# Fitting a minibinder to a cyanobacterial phosphatase-like domain

A tyrosine stands at the end of one of the target's helices, offering a broad ring to pack against and a backbone that can form hydrogen bonds. Beside it runs a hydrophobic stretch of leucine, isoleucine and phenylalanine. This site belongs to the phosphatase-like domain of a beta-lactamase hydrolase-like protein from Cyanophyceae.

Target sequence: MSLSIRNISDLISVAGQPDPNQFESLASQGFRSVINLRPYAEPGATAEDQHRIESLGLPYVHLPITYSEITPSVIDSAVQQVHSLPKPLLIYCKSSLRAILLSLFYEITYQYQTSRASAAK

Starting binder, a helical minibinder of 75 residues: MPEIQKNLLSFKEAFLYVIATAPKLSEEEKEELRSEYLRFIDSLPSGKYSEKDLEAVLEKMYTLVEAIAKRRANQ

In silico complex, binder last:
């Protein structure tokens, strides 16, 4: 079963929860960092993703976000974290909805680029 | 589900905050995003919202953000 990745911009892509065997393809697709938005208390979430991602040489950030607690301080901190990480960046959660939300916050705050700004496509 | 309705309200307030504080948007672009987002949100039926409604809100915002980005790229 393949991981469905959605490109929000040349710099940011989003996905739902990868299966354990899907992480290896992230490095071969050119991603330079990964953010996991799932709190570990969330059913089906696991801290073991960190080891899999880091074993591929990719920086991993655990940035837990719940729908019910999206405050200005959470938004500002999360957007700054997205900004600070090497691109292309993959952001994932369970079904990608939180990842889409954060990626749009980032685009509104920091980036208005064309797809032609990226050498990768 | 009461949680889905709470999440939609949280999305609305979060997007309005981000639009209002966006340092790279002109006041005209902020008003465009705010007014189009509110028009879309206000058109949703009141009552219980589904996960499909959350997806629709995100797709609308994606479209609006992309439209501004494309205009800037073509200037």
């Amino acid at each position: 079963m393949s991981l469905s990745i959605r490109n929000i911009s040349d710099l940011i892509s989003v996905a739902g929860q990868p299966d354990p065997n899907q992480f290896e393809s992230l490095a071969s697709q050119g991603f330079r960092s990964v953010i996991n938005l799932r709190p570990y208390a969330e059913p089906g979430a696991t801290a073991e993703d960190q080891h899999r991602i880091e074993s591929l040489g990719l920086p991993y950030v655990h940035l837990p976000i719940t729908y019910s607690e999206i405050t200005p301080s959470v938004i500002d901190s999360a957007v700054q974290q997205v900004h600070s990480l090497p691109k292309p960046l993959l952001i994932y959660c369970k079904s990608s909805l939180r990842a889409i939300l954060l990626s749009l916050f980032y685009e509104i705050t920091y980036q208005y680029q064309t797809s032609r700004a990226s050498a990768a496509k | 589900m009461p949680e889905i309705q709470k999440n939609l309200l949280s999305f609305k307030e979060a997007f309005l905050y981000v639009i209002a504080t966006a340092p790279k948007l002109s006041e005209e672009e902020k008003e465009e995003l705010r007014s189009e987002y509110l028009r879309f949100i206000d058109s949703l039926p009141s009552g219980k919202y589904s996960e499909k409604d959350l997806e629709a809100v995100l797709e609308k915002m994606y479209t609006l953000v992309e439209a501004i980005a494309k205009r800037r790229a073509n200037q």

Every structure and outcome here comes from computation, and no affinity has been measured. The binder meets the target mainly through its first and third helices and the loop after the first. At each step, a script edits the working design, meaning the best binder so far, and the variant is compared with it.

## Step 1: tyrosine 17 to threonine, valine 65 to isoleucine

In the first helix, binder Tyr17 lies against target Pro72, Ile75 and Asp76, hydrogen bonding to the aspartate. In the third, Val65 touches target Ile108. The predicted effect of these edits is greatly reduced engagement, so both are dropped.

Ile65 still meets Ile108, but Thr17 reaches only Pro72 and the binder shifts. Losing the long ring and its hydrogen bond is the likelier cause, though paired edits cannot be separated.

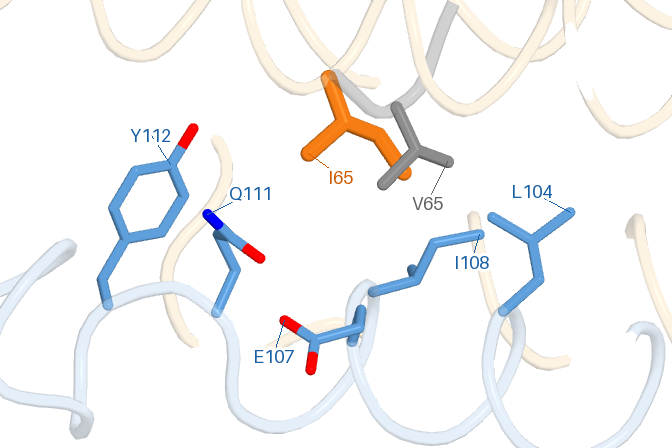
Valine 65 to isoleucine near target Ile108 and Tyr112, with the old side chain gray, the new one orange and target residues blue. Each close-up shows one of several predicted models, with close polar atoms joined by dashes; a bond that most other predictions lack is treated as absent in the text.

## Step 2: lysine 24 to tyrosine, glutamate 59 to aspartate

Binder Lys24, in the loop, grazes target Thr109 and Tyr110, while third-helix Glu59 forms a salt bridge with target Arg6. This variant is predicted to be a stronger binder and becomes the working design.

Tyr24 packs against target Tyr112 and Gln113 and hydrogen bonds to the glutamine, while Asp59 preserves the salt bridge. A ring with a polar tip plausibly suits this partly aromatic, partly polar edge.

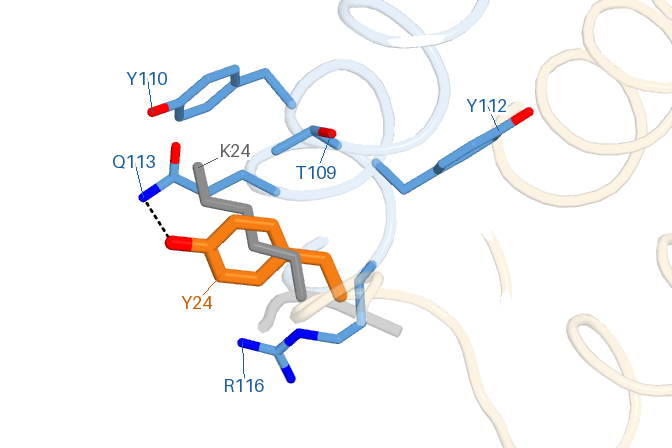
Lysine 24 to tyrosine near target Tyr110, Tyr112 and Gln113.

## Step 3: isoleucine 68 to tyrosine, arginine 72 to phenylalanine

Late in the third helix, binder Ile68 and Arg72 both rest on target Tyr112. The arginine also hydrogen bonds to its backbone and touches target Ser115. The computed binding outlook is strongly negative, and the pair is discarded.

Both new rings reach Tyr112, and Phe72 meets target Arg116. Phenylalanine's side chain cannot donate the lost hydrogen bond, which may explain part of the decline.

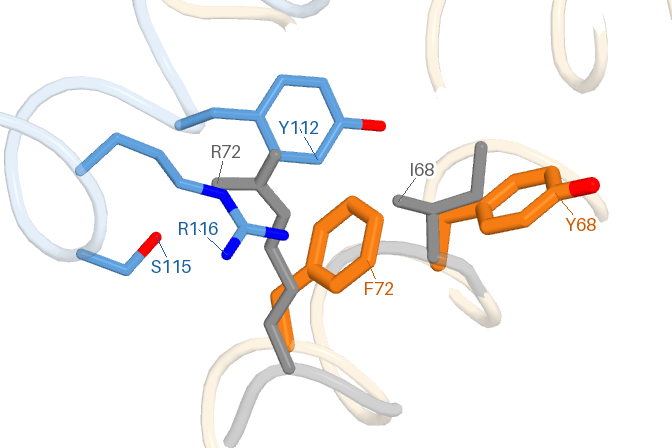
Isoleucine 68 to tyrosine and arginine 72 to phenylalanine near target Tyr112, Ser115 and Arg116.

## Step 4: phenylalanine 11 to tryptophan, alanine 69 to valine

First-helix Phe11 of the binder sits on target Leu101, and third-helix Ala69 only brushes target Gln111 and Tyr112. The modelled interaction loses much of its strength, so the working design stands.

Trp11 adds target Tyr67 and Ile70, and Val69 packs on Tyr112. These contacts do not explain the loss.

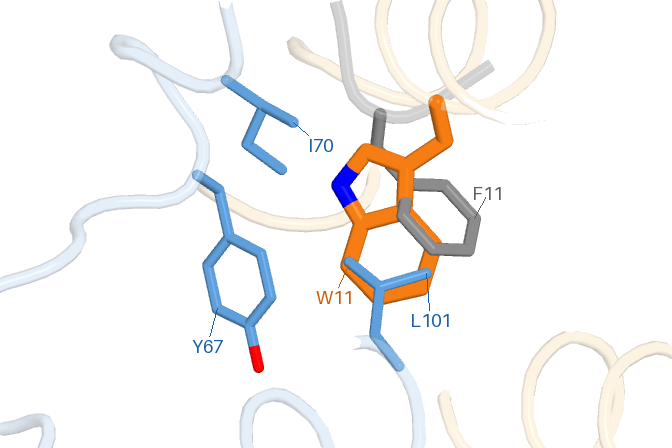
Phenylalanine 11 to tryptophan near target Tyr67, Ile70 and Leu101.

## Step 5: leucine 54 to isoleucine, valine 65 to phenylalanine

In the third helix, binder Leu54 touches target Leu97. Val65 touches target Ile108 and makes a backbone hydrogen bond to Tyr112. With these edits, the target is expected to find a much looser partner, and neither is kept.

The earlier contacts survive, and Phe65 spreads onto target Glu107, Gln111 and Tyr112. The ring may be too bulky, or isoleucine's branching near the backbone may suit the helix poorly.

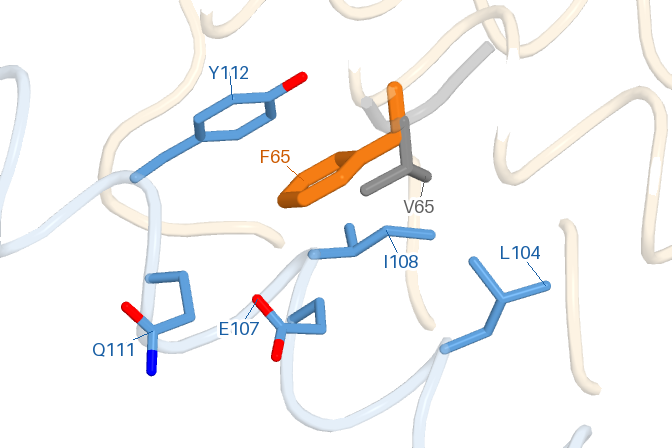
Valine 65 to phenylalanine near target Glu107, Ile108, Gln111 and Tyr112.

## Step 6: phenylalanine 15 to methionine

From the first helix, binder Phe15 covers target Leu101, Leu104, Phe105 and Ile108. Predicted engagement improves with this edit, and it enters the working design.

Met15 retains only Leu104 and Phe105, while binder Phe11 regains a starting contact with target Tyr67. A slimmer hydrophobic side chain may let the helix settle better, even while touching less itself.

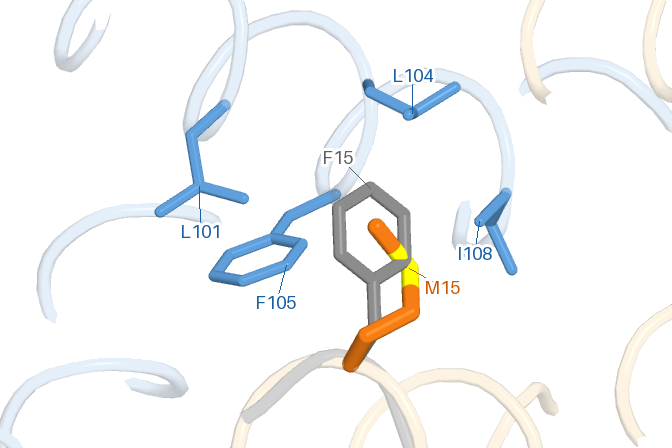
Phenylalanine 15 to methionine near target Leu101, Leu104, Phe105 and Ile108.

## Step 7: leucine 54 to glutamine, leucine 58 to isoleucine

Binder Leu54 rests on target Leu97, and Leu58, a turn along, on target Ile100, Leu101 and Leu104. The variant is modelled as a far weaker binder and is set aside.

Gln54 still reaches Leu97, but Ile58 loses Leu101, and binder Arg72 loses its hydrogen bond to target Tyr112. A polar amide and a differently branched side chain could each fit this oily surface less well.

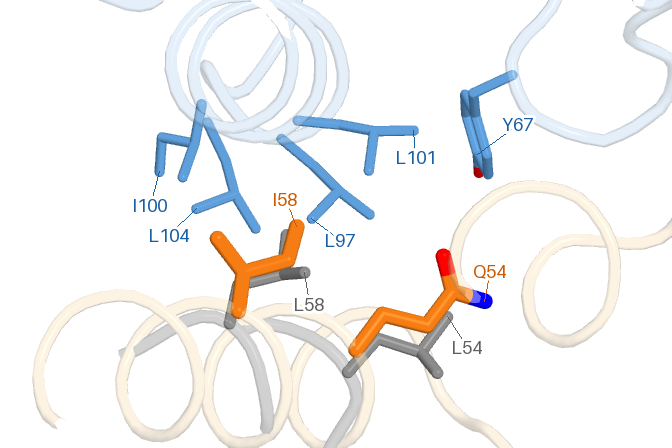
Leucine 54 to glutamine and leucine 58 to isoleucine near target Leu97, Ile100, Leu101 and Leu104.

## Step 8: alanine 69 to valine, arginine 72 to glutamine

Binder Ala69 skims target Gln111 and Tyr112, while Arg72 touches Tyr112 and Ser115 and bonds to the tyrosine's backbone. The predicted outlook is negative, so neither edit goes forward.

Val69 gains Tyr112, but the shorter Gln72 makes only glancing contact and loses the hydrogen bond. Together with step 3, this suggests that arginine's reach and donor groups matter, although Val69 also appears in another weakened variant.

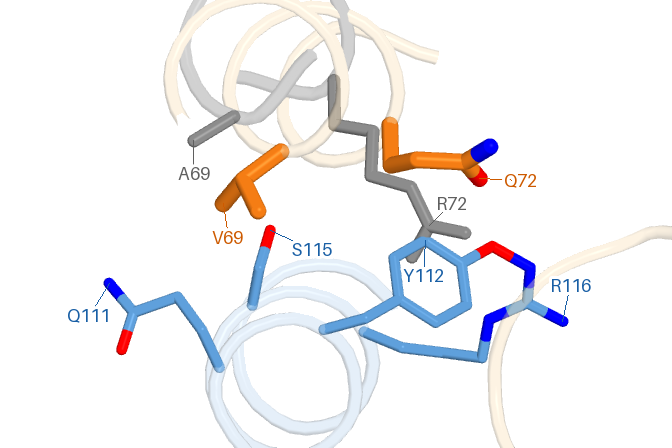
Alanine 69 to valine and arginine 72 to glutamine near target Gln111, Tyr112 and Ser115.

## Step 9: methionine 15 to glutamate, valine 65 to alanine

Binder Met15 contacts target Leu104 and Phe105, and Val65 contacts target Ile108. The computed interaction weakens sharply, leaving the working design unchanged.

Glu15 loses Phe105. Ala65 keeps the backbone bond to target Tyr112 and packs there, but gives up Ile108. Placing a charge on a hydrophobic patch is probably costly, and the smaller alanine may add to that cost.

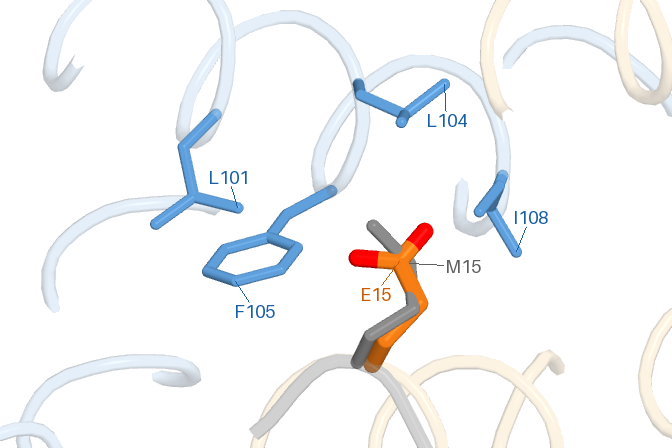
Methionine 15 to glutamate near target Leu104 and Phe105.

## Step 10: asparagine 7 to isoleucine, tyrosine 62 to histidine

First-helix Asn7 of the binder grazes target Ile70, Thr71 and Pro72. Third-helix Tyr62 packs against target Ile8 and Leu104. The target is predicted to find this variant a tighter partner, and both edits are carried forward.

Ile7 packs on target Tyr67, as do binder Met1 and Pro2, while Ser10 bonds to that tyrosine's backbone. His62 stays against Ile8 and hydrogen bonds to its backbone and to target Glu107. Covering the ring and satisfying nearby polar groups may both help.

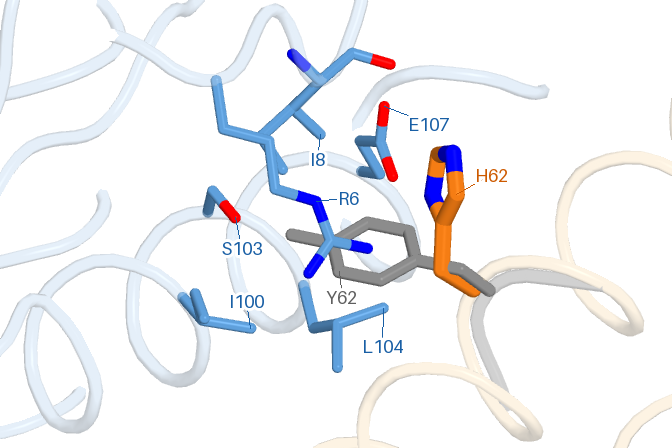
Tyrosine 62 to histidine near target Ile8, Leu104 and Glu107.

## Step 11: isoleucine 7 to methionine, tyrosine 24 to lysine

Binder Ile7 touches target Tyr67, and Tyr24 lies across target Tyr110, Tyr112 and Gln113, bonding to the last. Modelled engagement is reduced, and the edits are dropped.

Met7 holds Tyr67, though binder Met1 and Pro2 leave it. Lys24 keeps only packing with Gln113. This agrees with step 2 in pointing to Tyr24 as useful, but neither step isolates it.

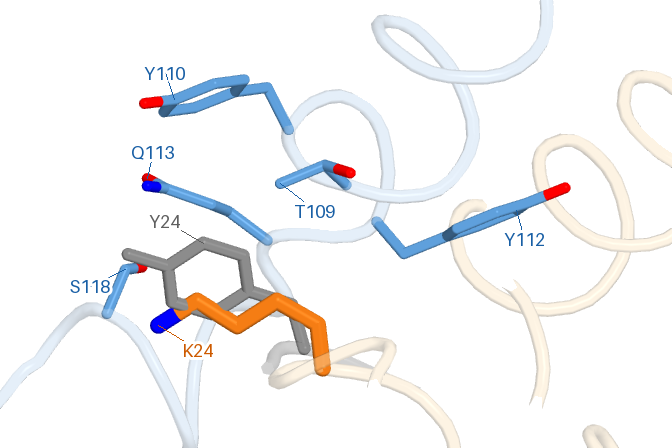
Tyrosine 24 to lysine near target Tyr110, Tyr112 and Gln113.

## Step 12: leucine 58 to isoleucine

Binder Leu58, packed against target Ile100, Leu101 and Leu104, now changes alone. The variant is a weaker binder in the prediction, so leucine stays.

Ile58 touches the same residues, although the binder's N-terminus leaves target Tyr67. Since the side chains are isomers, shape probably matters here. The larger loss in step 7 hints that Gln54 carries its own cost.

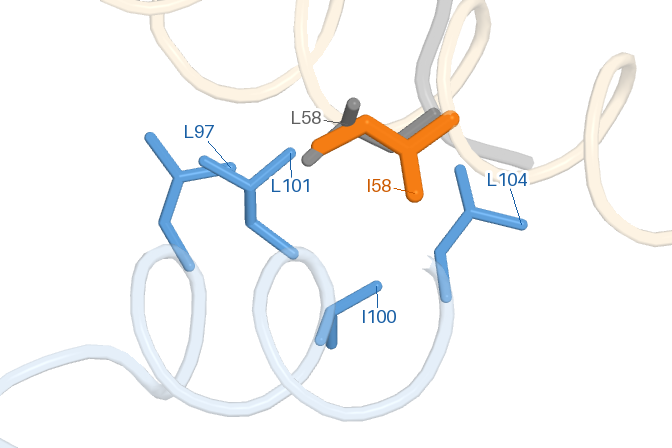
Leucine 58 to isoleucine near target Ile100, Leu101 and Leu104.

## Step 13: tyrosine 24 to glutamine, leucine 58 to glycine

Binder Tyr24 covers target Tyr110, Tyr112 and Gln113, while Leu58 sits on target Ile100, Leu101 and Leu104. The predicted outlook is very poor, and the working design remains.

The variant finds no reliable placement, so its contacts cannot be read. Glycine removes a hydrophobic side chain and tends to destabilize helices, which may compound the loss of the ring.

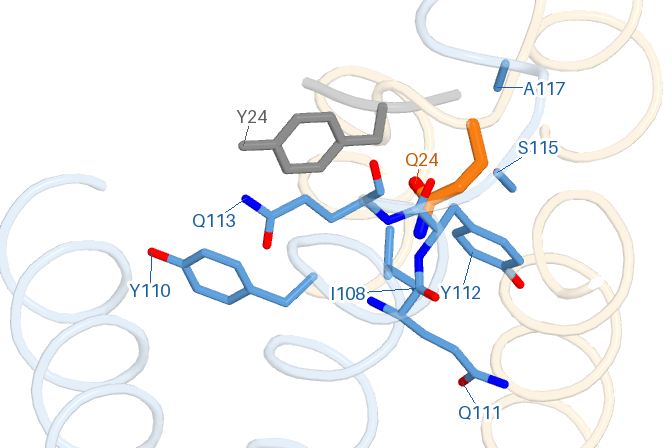
Tyrosine 24 to glutamine near target Tyr110, Tyr112 and Gln113, with the variant laid onto the earlier design's pose.

## Step 14: isoleucine 19 to tryptophan, leucine 54 to tyrosine

First-helix Ile19 of the binder scarcely reaches target Ile108, and Leu54 lies on target Leu97. The interaction is computed to lose a great deal of strength, so both edits are discarded.

Trp19 finds no consistent partner, and Tyr54 trades Leu97 for packing and a hydrogen bond with target Ser95. The binder moves, perhaps because the bulky rings do not fit its earlier position.

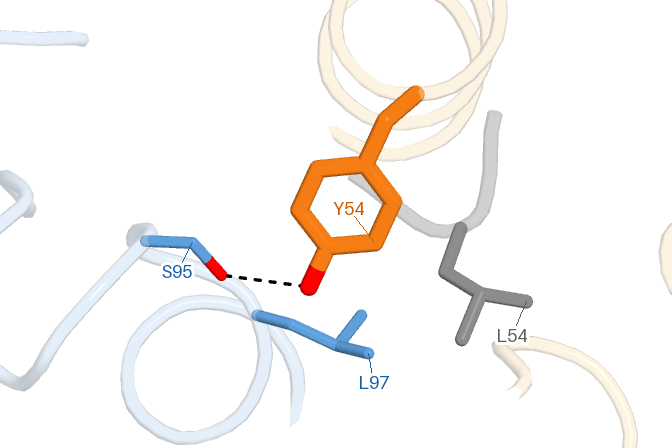
Leucine 54 to tyrosine near target Ser95 and Leu97, with the old binder laid onto the new pose.

## Step 15: alanine 14 to aspartate, glutamate 55 to lysine

First-helix Ala14 of the binder nestles against target Ile70, Ile75 and Phe105. Third-helix Glu55 pairs with target Arg6 and touches Ile100. The target is expected to find this a far looser partner, and it is not kept.

Asp14 meets target Pro72 and Phe105 but loses the isoleucines. Lys55 bonds to the backbone of target Ser95, and the salt bridge disappears. Both a charge in a hydrophobic hollow and a charge reversal near arginine are plausible causes.

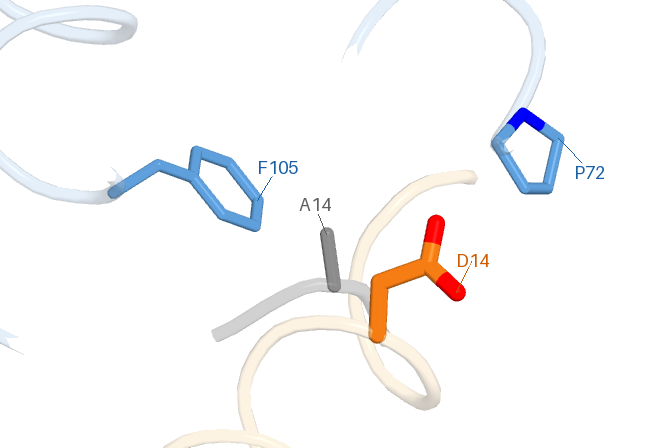
Alanine 14 to aspartate near target Pro72 and Phe105, with the old binder laid onto the new pose.

## Step 16: glutamine 75 to leucine

Gln75, the binder's last residue, has no lasting contact with the target. Predicted engagement is comparable after the edit, and the working design keeps glutamine.

Leu75 finds no lasting contact either, which probably explains the indifference.

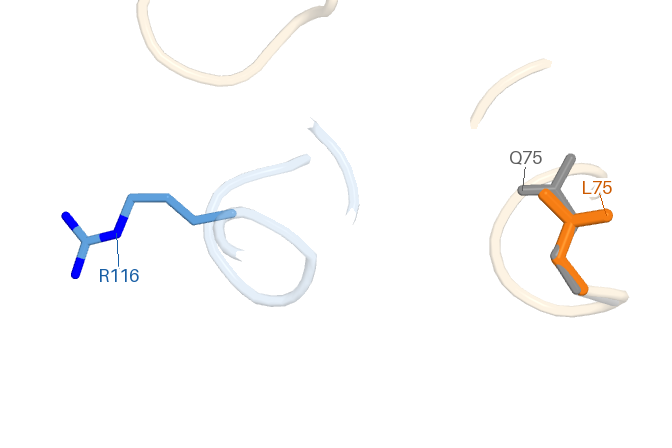
Glutamine 75 to leucine, shown with target Arg116.

## Step 17: alanine 22 to valine, leucine 25 to phenylalanine

In the binder's loop, Ala22 brushes target Ile108 and Leu25 packs on target Tyr112. This variant is predicted to bind more weakly and is set aside.

Val22 gains packing on Ile108, but Phe25 leaves Tyr112 and merely grazes Ile108. The larger residues may rearrange the loop at the expense of its fit around the tyrosine.

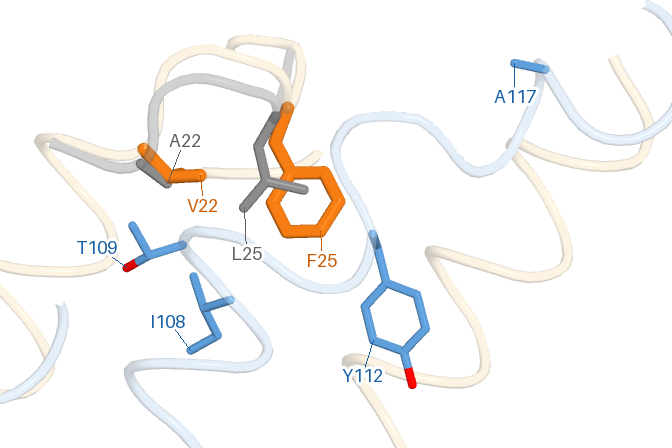
Alanine 22 to valine and leucine 25 to phenylalanine near target Ile108 and Tyr112.

## Step 18: methionine 15 to isoleucine, glutamate 51 to serine

Binder Met15 touches target Leu104 and Phe105. Third-helix Glu51 bonds to target Ser95 and lies against Leu97. The modelled outlook is about neutral, so the working design is retained.

Ile15 exchanges Phe105 for target Leu101, and Ser51 only skims Leu97. Unless the effects cancel, position 15 accepts another aliphatic side chain and the Ser95 bond is dispensable.

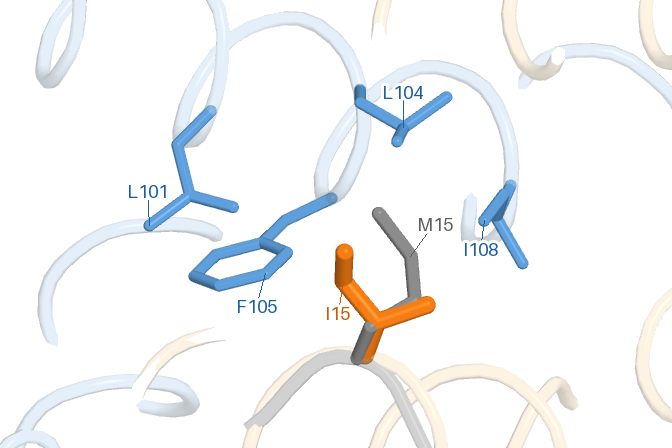
Methionine 15 to isoleucine near target Leu101, Leu104 and Phe105.

## What this target wants from a binder

The best design comes from step 10 and carries Ile7, Met15, Tyr24, Asp59 and His62. It is predicted to bind far better than the start, with a confidently modelled interface.

Final binder: MPEIQKILLSFKEAMLYVIATAPYLSEEEKEELRSEYLRFIDSLPSGKYSEKDLEAVLDKMHTLVEAIAKRRANQ

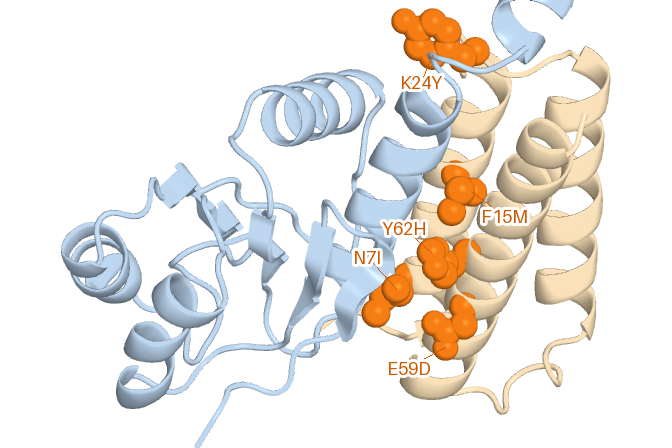
The final complex, with the target pale blue, the binder pale orange and side chains that differ from the start as orange spheres.

The predictions favor a closely fitted hydrophobic center. Binder Phe11, Met15, Val18, Leu54, Leu58 and Val65 cover the target surface running from Leu97 to Ile108, with small Ala14 tucked against Phe105. The clearest evidence comes from single edits: methionine outperforms phenylalanine at binder position 15, and leucine outperforms isoleucine at 58.

Around that center, paired edits suggest a preference for specific partners. Binder Ile7 covers target Tyr67, and Tyr17 reaches target Asp76. Acidic binder residues at 55 and 59 face target Arg6, while His62 links the backbone of target Ile8 with Glu107. Target Tyr112 is surrounded by binder Tyr24, Leu25, Ile68 and Arg72, with the arginine also bonding to its backbone.

The predictions disfavor variants that put charge at binder positions 14 or 15, reverse it at 55, strip the side chain from 58, or replace Tyr17, Tyr24 or Arg72. Larger rings at 11, 25, 54, 65 and 68 also appear only in variants with weaker predicted binding. What the predictions favor is matching each side chain's shape and polarity to its patch of the target, since added contacts alone are a poor guide.